# Fitting an antibody Fv to a helical face of VapC

A binder at this site had to cover exposed hydrophobic side chains while also accommodating the charges of both signs and the backbone polar groups around them. The target was the ribonuclease VapC from Betaproteobacteria, and the binder was an antibody Fv. All the complexes here were modeled, so both contacts and binding outcomes are predictions rather than measurements.

Target sequence: MIYLDTSFLTPLFREEATSAKVAAFLFRQTAGTLAVSKWTAVEFASLISRDVRMGALTSGQGRRLIAEFDSMVDASLVVLIPSGNDFDLAQEYVANFATQLRGPDALHLAVAHNNGVEFIATLDDGMLSAAKKLKVSARRVIR

Starting Fv: VH: QVQLVQSGAEVKKPGASVKVSCKAFGYNFTVHPIHWVRQAPGQGLEWVGWILPDEGDTNYAQKFQGRVTMTRDTSISTAYMELSRLRSDDTAVYYCARASPFFPILEIWGQGTMVTVSS VL: DIQMTQSPSSVSASVGDRVTIACRASESISKYLNWYQQRPGKAPQLLIYAASTLESGVPSRFSGSGSGTDFTLTINSLQPEDFATYYCQQYYTQHTTFGGGTKLEIK

Here is the predicted structure of the unmutated complex.
Amino acid sequence: MIYLDTSFLTPLFREEATSAKVAAFLFRQTAGTLAVSKWTAVEFASLISRDVRMGALTSGQGRRLIAEFDSMVDASLVVLIPSGNDFDLAQEYVANFATQLRGPDALHLAVAHNNGVEFIATLDDGMLSAAKKLKVSARRVIR
Amino acid sequence: QVQLVQSGAEVKKPGASVKVSCKAFGYNFTVHPIHWVRQAPGQGLEWVGWILPDEGDTNYAQKFQGRVTMTRDTSISTAYMELSRLRSDDTAVYYCARASPFFPILEIWGQGTMVTVSS
Amino acid sequence: DIQMTQSPSSVSASVGDRVTIACRASESISKYLNWYQQRPGKAPQLLIYAASTLESGVPSRFSGSGSGTDFTLTINSLQPEDFATYYCQQYYTQHTTFGGGTKLEIK
Repeated sequence: MIYLDTSFLTPLFREEATSAKVAAFLFRQTAGTLAVSKWTAVEFASLISRDVRMGALTSGQGRRLIAEFDSMVDASLVVLIPSGNDFDLAQEYVANFATQLRGPDALHLAVAHNNGVEFIATLDDGMLSAAKKLKVSARRVIR
Repeated sequence: QVQLVQSGAEVKKPGASVKVSCKAFGYNFTVHPIHWVRQAPGQGLEWVGWILPDEGDTNYAQKFQGRVTMTRDTSISTAYMELSRLRSDDTAVYYCARASPFFPILEIWGQGTMVTVSS
Repeated sequence: DIQMTQSPSSVSASVGDRVTIACRASESISKYLNWYQQRPGKAPQLLIYAASTLESGVPSRFSGSGSGTDFTLTINSLQPEDFATYYCQQYYTQHTTFGGGTKLEIK
């Protein structure tokens, strides 16, 4: 099972240089082997909310993107629900000050670790660096 | 408007090859896989394979492995399916379909191309 | 490859009837199943994905259910335009496969 960080999914909904490569990687995977968490949905909605507040999107465009994200998750992804143990581990990860993790990223790492995923797919260099220090498997998987 | 437009009907003799085209309109061709699905007269749908337009990677149903080749030309947003060593039981309508970005949820279909193989 | 078996192969019904079509997978596919409608002489059209989620623009009289190996498509209050053949498709694997189809005939 591969855990998808929010940064890895964003190019599917906001056209970026990485959009085609992200789509190609995901399409080669077997259904039911790709996971996100309930936290991922909050982060995606927060990103869209910021874009609306900044005038990059209308409210209507923002609601459509959130609905499209929710539909894709429901159709295609396993959704992990963070447990109390995941929050406890995320606190431990953040308390490792060498990682420079913030709470949101630490929760992703904790959920992924406690659910025994093969690796985390992420485009976030900060998460890749922190995962190395914590010996949690994370990969960019695209260039 | 998003759509797929296929090449016209073909009549071939056994042993020949056929190449069907599928031109995409109204979306980013490189983000969505193209699937090929055929339907013999009076029969059900049969998956032939898919192509990823960005890098040209393919995956074929076992039945067609060694006889089918899928290609694309991203400069004209066109996918191709070539089937070789044709037999009479290859007579079918051949559809192209656009999938969602990473699963074979076939959202948009071409109009189909009738390929008739007869002596 | 995962085999998809549809039943019945055909059904006759009247306008206003409720019709249920079954699809069975040879192994568990979780919820990763689509339903397509194909009207005579036309390309297939997506009706339902992820077993139960209606595609945009599909009338609410269509519904899907099931998980694992057993799935159903239900049409409530059958309309004349629903005369068509219906196909299930698993997308659990990259080697996607279709059911044999169910032809719905209006009396």

Numbering is sequential along each chain. Antibody residues are marked heavy or light, and all others belong to the target.

## The heavy CDR3 tip and its surroundings

The first variant carried heavy F102I, at a CDR3 phenylalanine that lay against target Leu12, Leu26, Phe27, Met72 and Ser76. The model suggested that this edit enhanced recognition, and it became the current lead. Isoleucine kept all those neighbors except Phe27, so a smaller, branched side chain probably fitted this hydrophobic patch more comfortably.

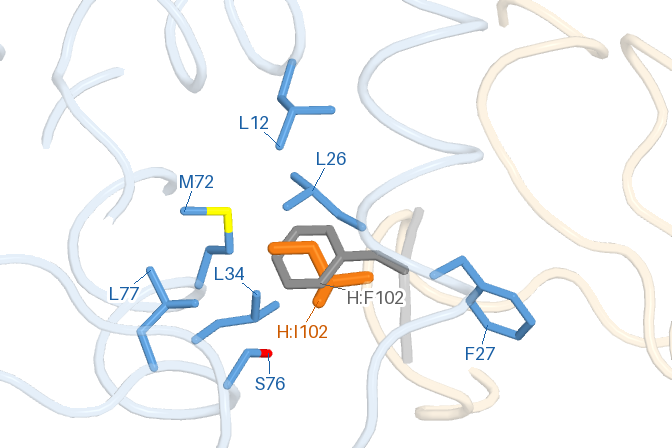
Heavy F102I, with the old side chain gray, the new one orange, and target Leu12, Leu26, Phe27, Met72 and Ser76 among the residues in blue. Only one of the repeated predictions is pictured each time, with dashes for its possible hydrogen bonds; a bond that most other predictions lack is treated as absent in the text.

Next came heavy E55D with light Y92K. In the current lead, the CDR2 glutamate only grazed Lys21, while the CDR3 tyrosine rested on Ala31 and shared a backbone hydrogen bond with it. Predicted binding improved, tentatively, and both edits were kept. The aspartate formed a salt bridge with Arg28 and the lysine preserved the Ala31 contacts, though heavy Leu52 left Ala24. The salt bridge was a plausible cause, but neither edit was tested alone.

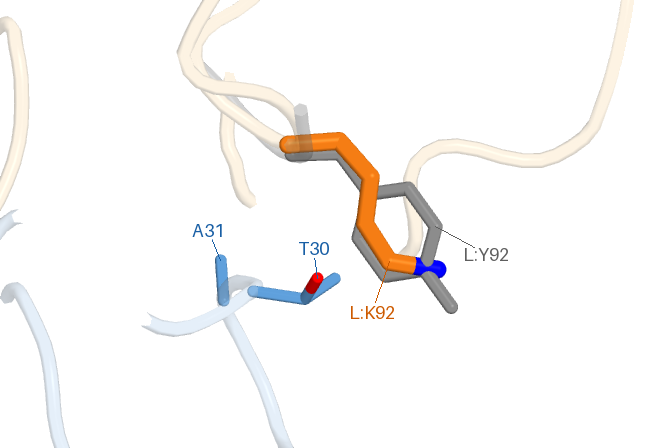
Light Y92K beside target Thr30 and Ala31.

Heavy T30L replaced a CDR1 threonine that scarcely reached Ala20. The computed affinity was about the same, so the lead stood. Leucine did settle against Ala20, but covering so small a side chain apparently added little.

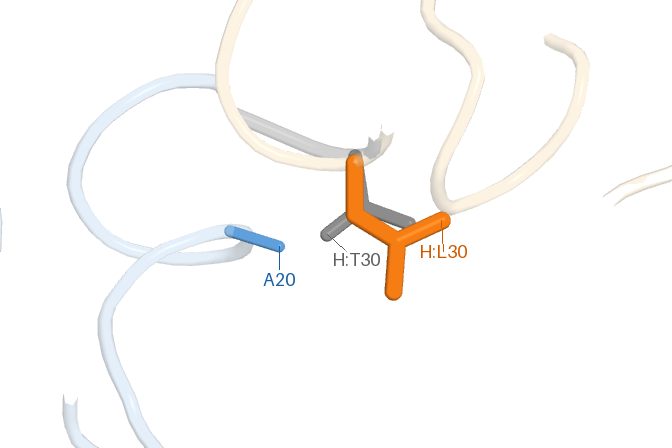
Heavy T30L beside target Ala20.

Heavy F103S removed a CDR3 ring that touched Thr30, Ala31, Leu34 and Ser76. The model indicated greatly enhanced recognition, making this the current lead. Serine hydrogen-bonded to Ser76. Heavy Pro104 gained Phe27, light Lys92 added a hydrogen bond to the Ala31 backbone, and heavy Ile102 exchanged Leu12 for Leu77. The ring may have been holding its neighbors away from the target, whereas a small hydroxyl could pair with Ser76 and let them approach.

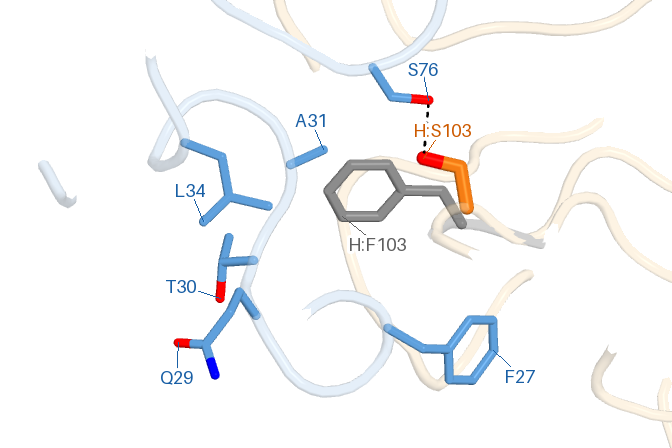
Heavy F103S among target Phe27, Gln29, Thr30, Ala31, Leu34 and Ser76.

## The polar rim

Light T53S and light K92Y changed a CDR2 threonine hydrogen-bonded to Asp74 and the lysine bonded to the Ala31 backbone. Predicted binding was tentatively unchanged, and neither edit was kept. Serine preserved the Asp74 bond, as its hydroxyl would allow, while tyrosine only skimmed Thr30 and Ala31. The contacts did not explain why losing the Ala31 bonds cost so little.

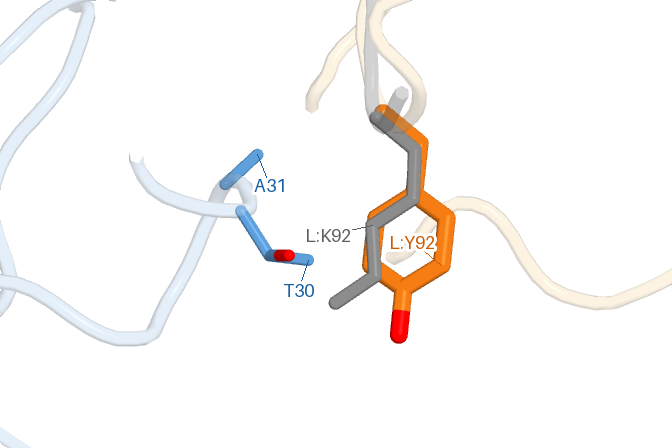
Light K92Y beside target Thr30 and Ala31.

Heavy P33I and heavy D57K altered a CDR1 proline resting on Phe27 and a CDR2 aspartate salt-bridged to Arg28. The expected affinity was far lower, and the pair was dropped. Isoleucine still met Phe27, but lysine put a positive charge beside Arg28. Heavy Leu52 also lost Phe27, and heavy Asp54 lost its salt bridge to Lys21. Repulsion probably contributed, although the proline edit could have shared the blame.

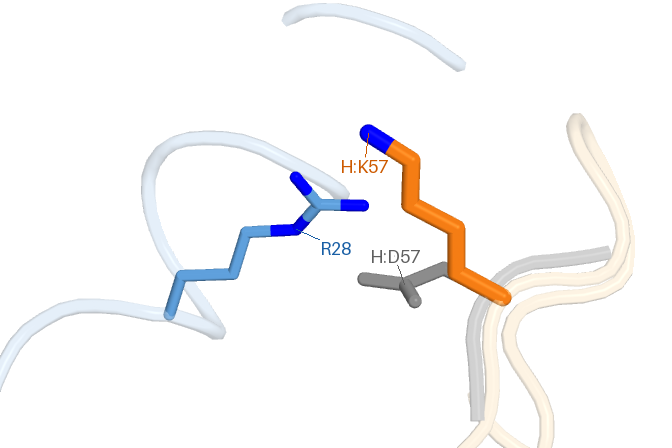
Heavy D57K beside target Arg28.

Heavy T30L was then tried on the current lead, where the threonine again lay at the edge of Ala20. The model suggested no real effect on recognition, and the lead stayed. As before, leucine made an Ala20 contact that seemed to be worth little.

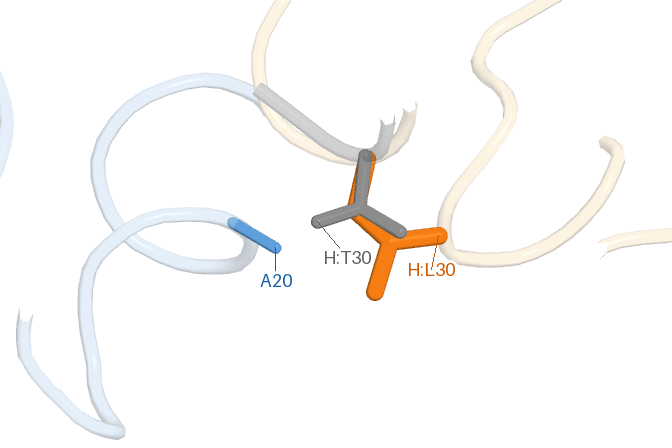
Heavy T30L with target Ala20.

Light T53E and light Y91T replaced the threonine bonded to Asp74 and a CDR3 tyrosine hydrogen-bonded to the Ala75 backbone. The tentative prediction was sharply reduced binding, so both were discarded. Glutamate placed its negative charge near Asp74, and the short threonine merely brushed Ala31. The salt bridge from light Lys31 to Asp74 disappeared, along with a light Lys92 bond to Ala31 and the heavy Pro104 contact with Phe27. Both repulsion and the lost Ala75 bond were plausible causes.

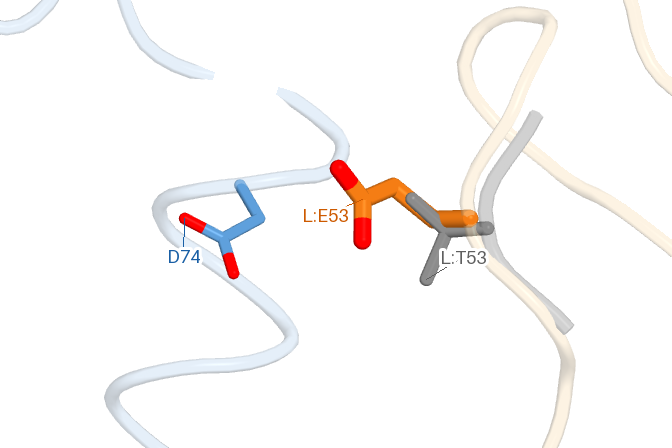
Light T53E beside target Asp74.

## Target Phe27 and the adjoining hydrophobic patch

Heavy P33E changed only the proline that sat against Phe27. The computed affinity was lower, and the proline stayed. Glutamate still touched the ring, but heavy Leu52 no longer did. A flexible, charged residue probably suited this nonpolar spot less well than compact, rigid proline.

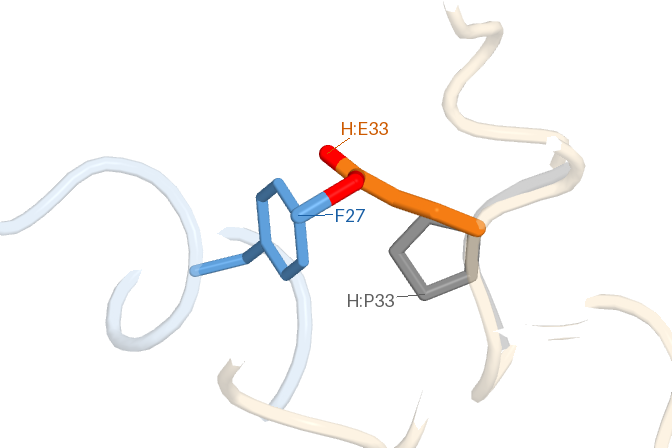
Heavy P33E beside target Phe27.

Heavy P33A with heavy S103F replaced that same proline and the serine bonded to Ser76. In the model, the pair hindered recognition and was set aside. Alanine kept the Phe27 contact, phenylalanine regained Thr30, Ala31, Leu34 and Ser76, and heavy Ile102 recovered Leu12. However, the serine's hydrogen bond was gone, as was a light Lys92 bond to Ala31. This agreed with the earlier preference for serine, though alanine's share was unknown.

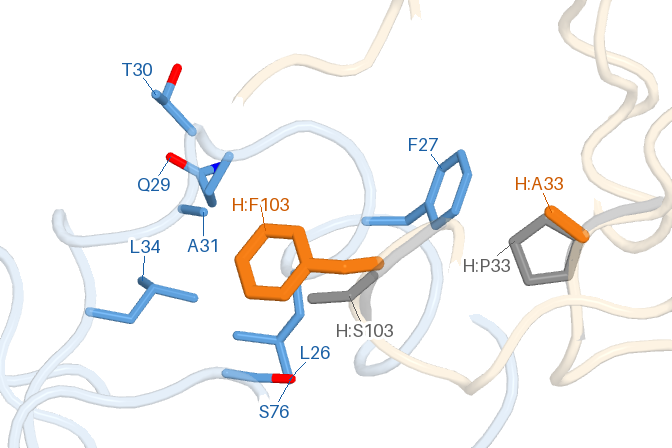
Heavy S103F and P33A with target residues including Phe27, Thr30, Ala31, Leu34 and Ser76.

Heavy P33A was also paired with heavy P101W, at a CDR3 proline that only lightly met Leu12, Ala23 and Phe27. Predicted binding was reduced, tentatively, and the lead was retained. Alanine again touched Phe27, tryptophan reached Leu12 and Phe13, and heavy Val31 gained Ala20, but heavy Pro104 lost Phe27. Removing the prolines may have cost more in loop shape than the added contacts returned.

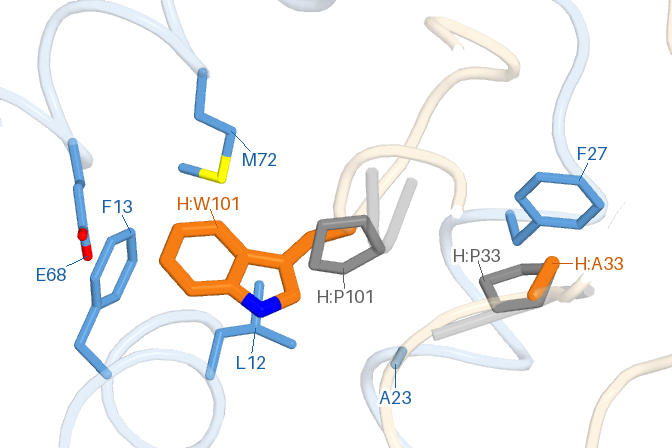
Heavy P101W and P33A with target Leu12, Phe13, Ala23, Phe27, Glu68 and Met72.

Heavy V31I and heavy I102F enlarged a CDR1 valine touching Ser19 and the isoleucine lying against Leu26, Met72, Ser76 and Leu77. The modeled affinity was far lower, and neither edit survived. Heavy Ile31 kept Ser19, the phenylalanine added Leu9 and Leu12, and light Tyr32 gained Ser76, while heavy Asp54 lost its Lys21 salt bridge. Crowding by the ring would fit the first variant too, but the valine edit was never isolated.

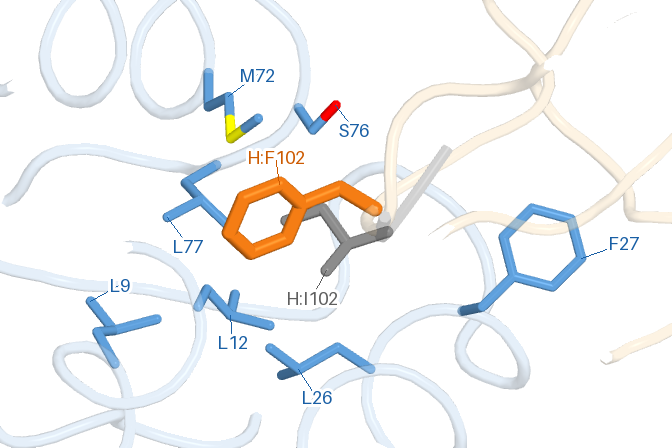
Heavy I102F among target Leu9, Leu12, Leu26, Phe27, Met72, Ser76 and Leu77.

## The light-chain tyrosines

Light Y32W replaced a CDR1 tyrosine that covered Ala31 and Gly32 and hydrogen-bonded to the Gly32 backbone. The model suggested that recognition was essentially unaffected, so tyrosine stayed. Tryptophan extended onto Ala75 and Ser76 but lacked the Gly32 bond, and bonds from light Tyr49 to Ser71 and light Lys92 to Ala31 were lost. Wider coverage may have roughly offset the polar losses.

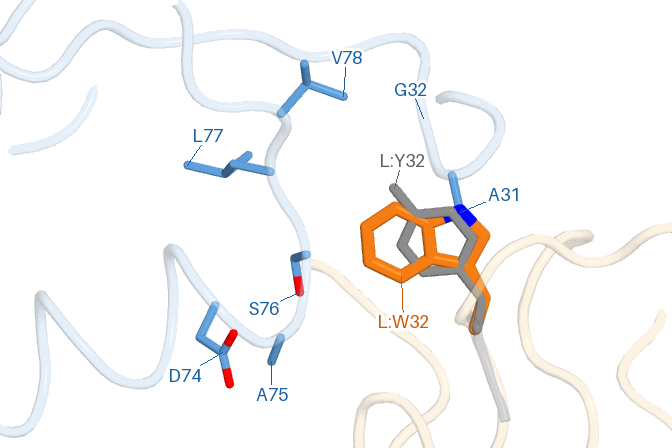
Light Y32W with target residues including Ala31, Gly32, Ala75 and Ser76.

Light Y91L, made alone, removed the tyrosine bonded to the Ala75 backbone. Binding was tentatively predicted to be much reduced, and the edit was dropped. Leucine hardly reached Ala31. Heavy Pro104 lost Phe27, light Lys31 lost its Asp74 salt bridge, and light Lys92 lost its backbone pairing with Ala31. Similar losses had accompanied threonine here, suggesting that tyrosine's length and hydroxyl helped position several loops.

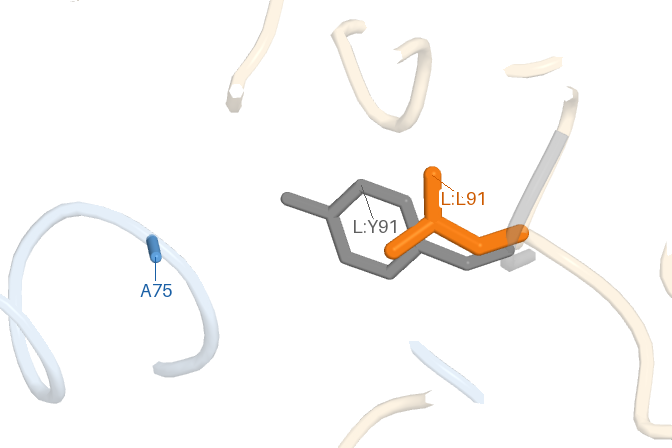
Light Y91L beside target Ala75.

## The heavy loops along the Ala20 helix

Heavy T30L, heavy L52I and light T53S came together. The old residues, respectively, grazed Ala20, lay against Ala24 and Phe27, and hydrogen-bonded to Asp74. The predicted affinity was higher, and all three edits entered the current lead. Heavy Leu30 covered Ala20, heavy Ile52 in CDR2 added Arg28, and light Ser53 kept the Asp74 bond, while heavy Ile102 traded Leu77 for Leu12. Since the other two edits had appeared in neutral variants, heavy L52I was a tempting explanation, but a joint effect was also possible.

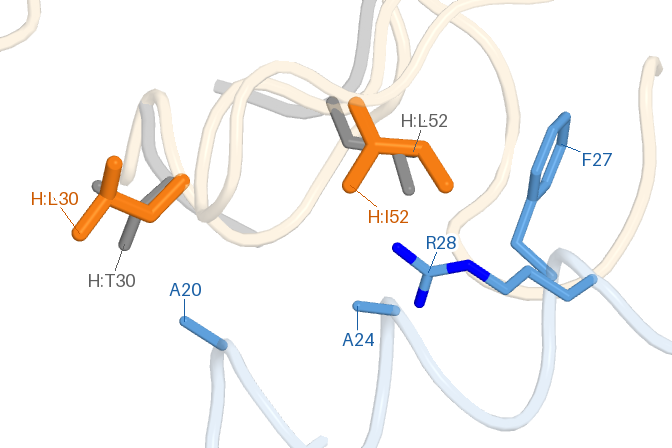
Heavy L52I and T30L with target Ala20, Ala24, Phe27 and Arg28.

Heavy N28S, D54G and P104L changed a CDR1 asparagine bonded to Glu15, a CDR2 aspartate that touched Ala20 and salt-bridged Lys21, and the CDR3 proline against Phe27. The model suggested that the combination hindered recognition, and it was not kept. Leucine held Phe27, but serine and glycine barely reached Glu15 and Ala20, and heavy Ile102 shifted from Leu12 back to Leu77. The lost polar pairings offered a likely reason, though a change in loop shape could not be excluded.

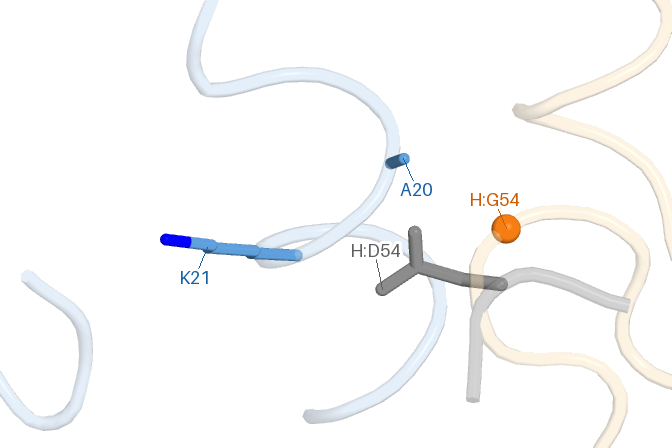
Heavy D54G beside target Ala20 and Lys21.

## The whole interface

The best design overall carried heavy T30L, L52I, E55D, F102I and F103S with light T53S and Y92K. It was predicted to bind far better than the start, and its interface was modeled with confidence.

Final Fv: VH: QVQLVQSGAEVKKPGASVKVSCKAFGYNFLVHPIHWVRQAPGQGLEWVGWIIPDDGDTNYAQKFQGRVTMTRDTSISTAYMELSRLRSDDTAVYYCARASPISPILEIWGQGTMVTVSS VL: DIQMTQSPSSVSASVGDRVTIACRASESISKYLNWYQQRPGKAPQLLIYAASSLESGVPSRFSGSGSGTDFTLTINSLQPEDFATYYCQQYKTQHTTFGGGTKLEIK

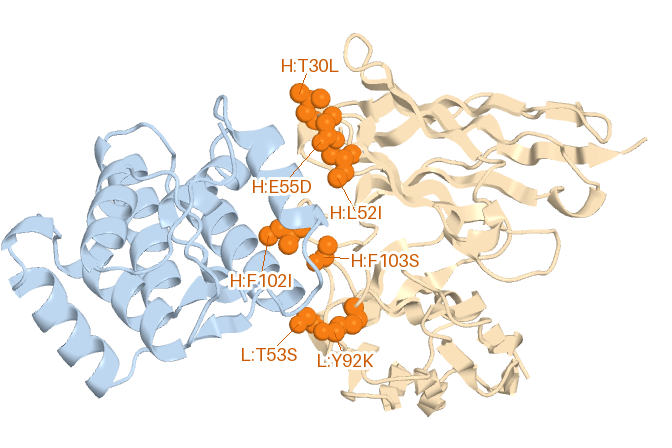
The final complex, with the target pale blue, the binder pale orange and the side chains that differ from the start as orange spheres.

At the center, the predictions favored fit over bulk: branched heavy Ile102 against Leu12, Leu26 and Met72, and small, polar heavy Ser103 bonded to Ser76. Target Phe27 was surrounded by heavy Pro33, Trp50, Ile52 and Pro104, and every variant that replaced heavy Pro33 fared worse.

Around the rim, the favored design matched charges, with heavy Asp54 facing Lys21, heavy Asp55 and heavy Asp57 facing Arg28, and light Lys31 facing Asp74. It also kept light Tyr91 bonded to the Ala75 backbone and a small hydroxyl residue at light position 53. Heavy position 30 and light position 32 were more tolerant. The predictions argued against phenylalanine at heavy positions 102 and 103, against shortening light Tyr91 and, on evidence from combined edits only, against placing like charges beside Arg28 or Asp74.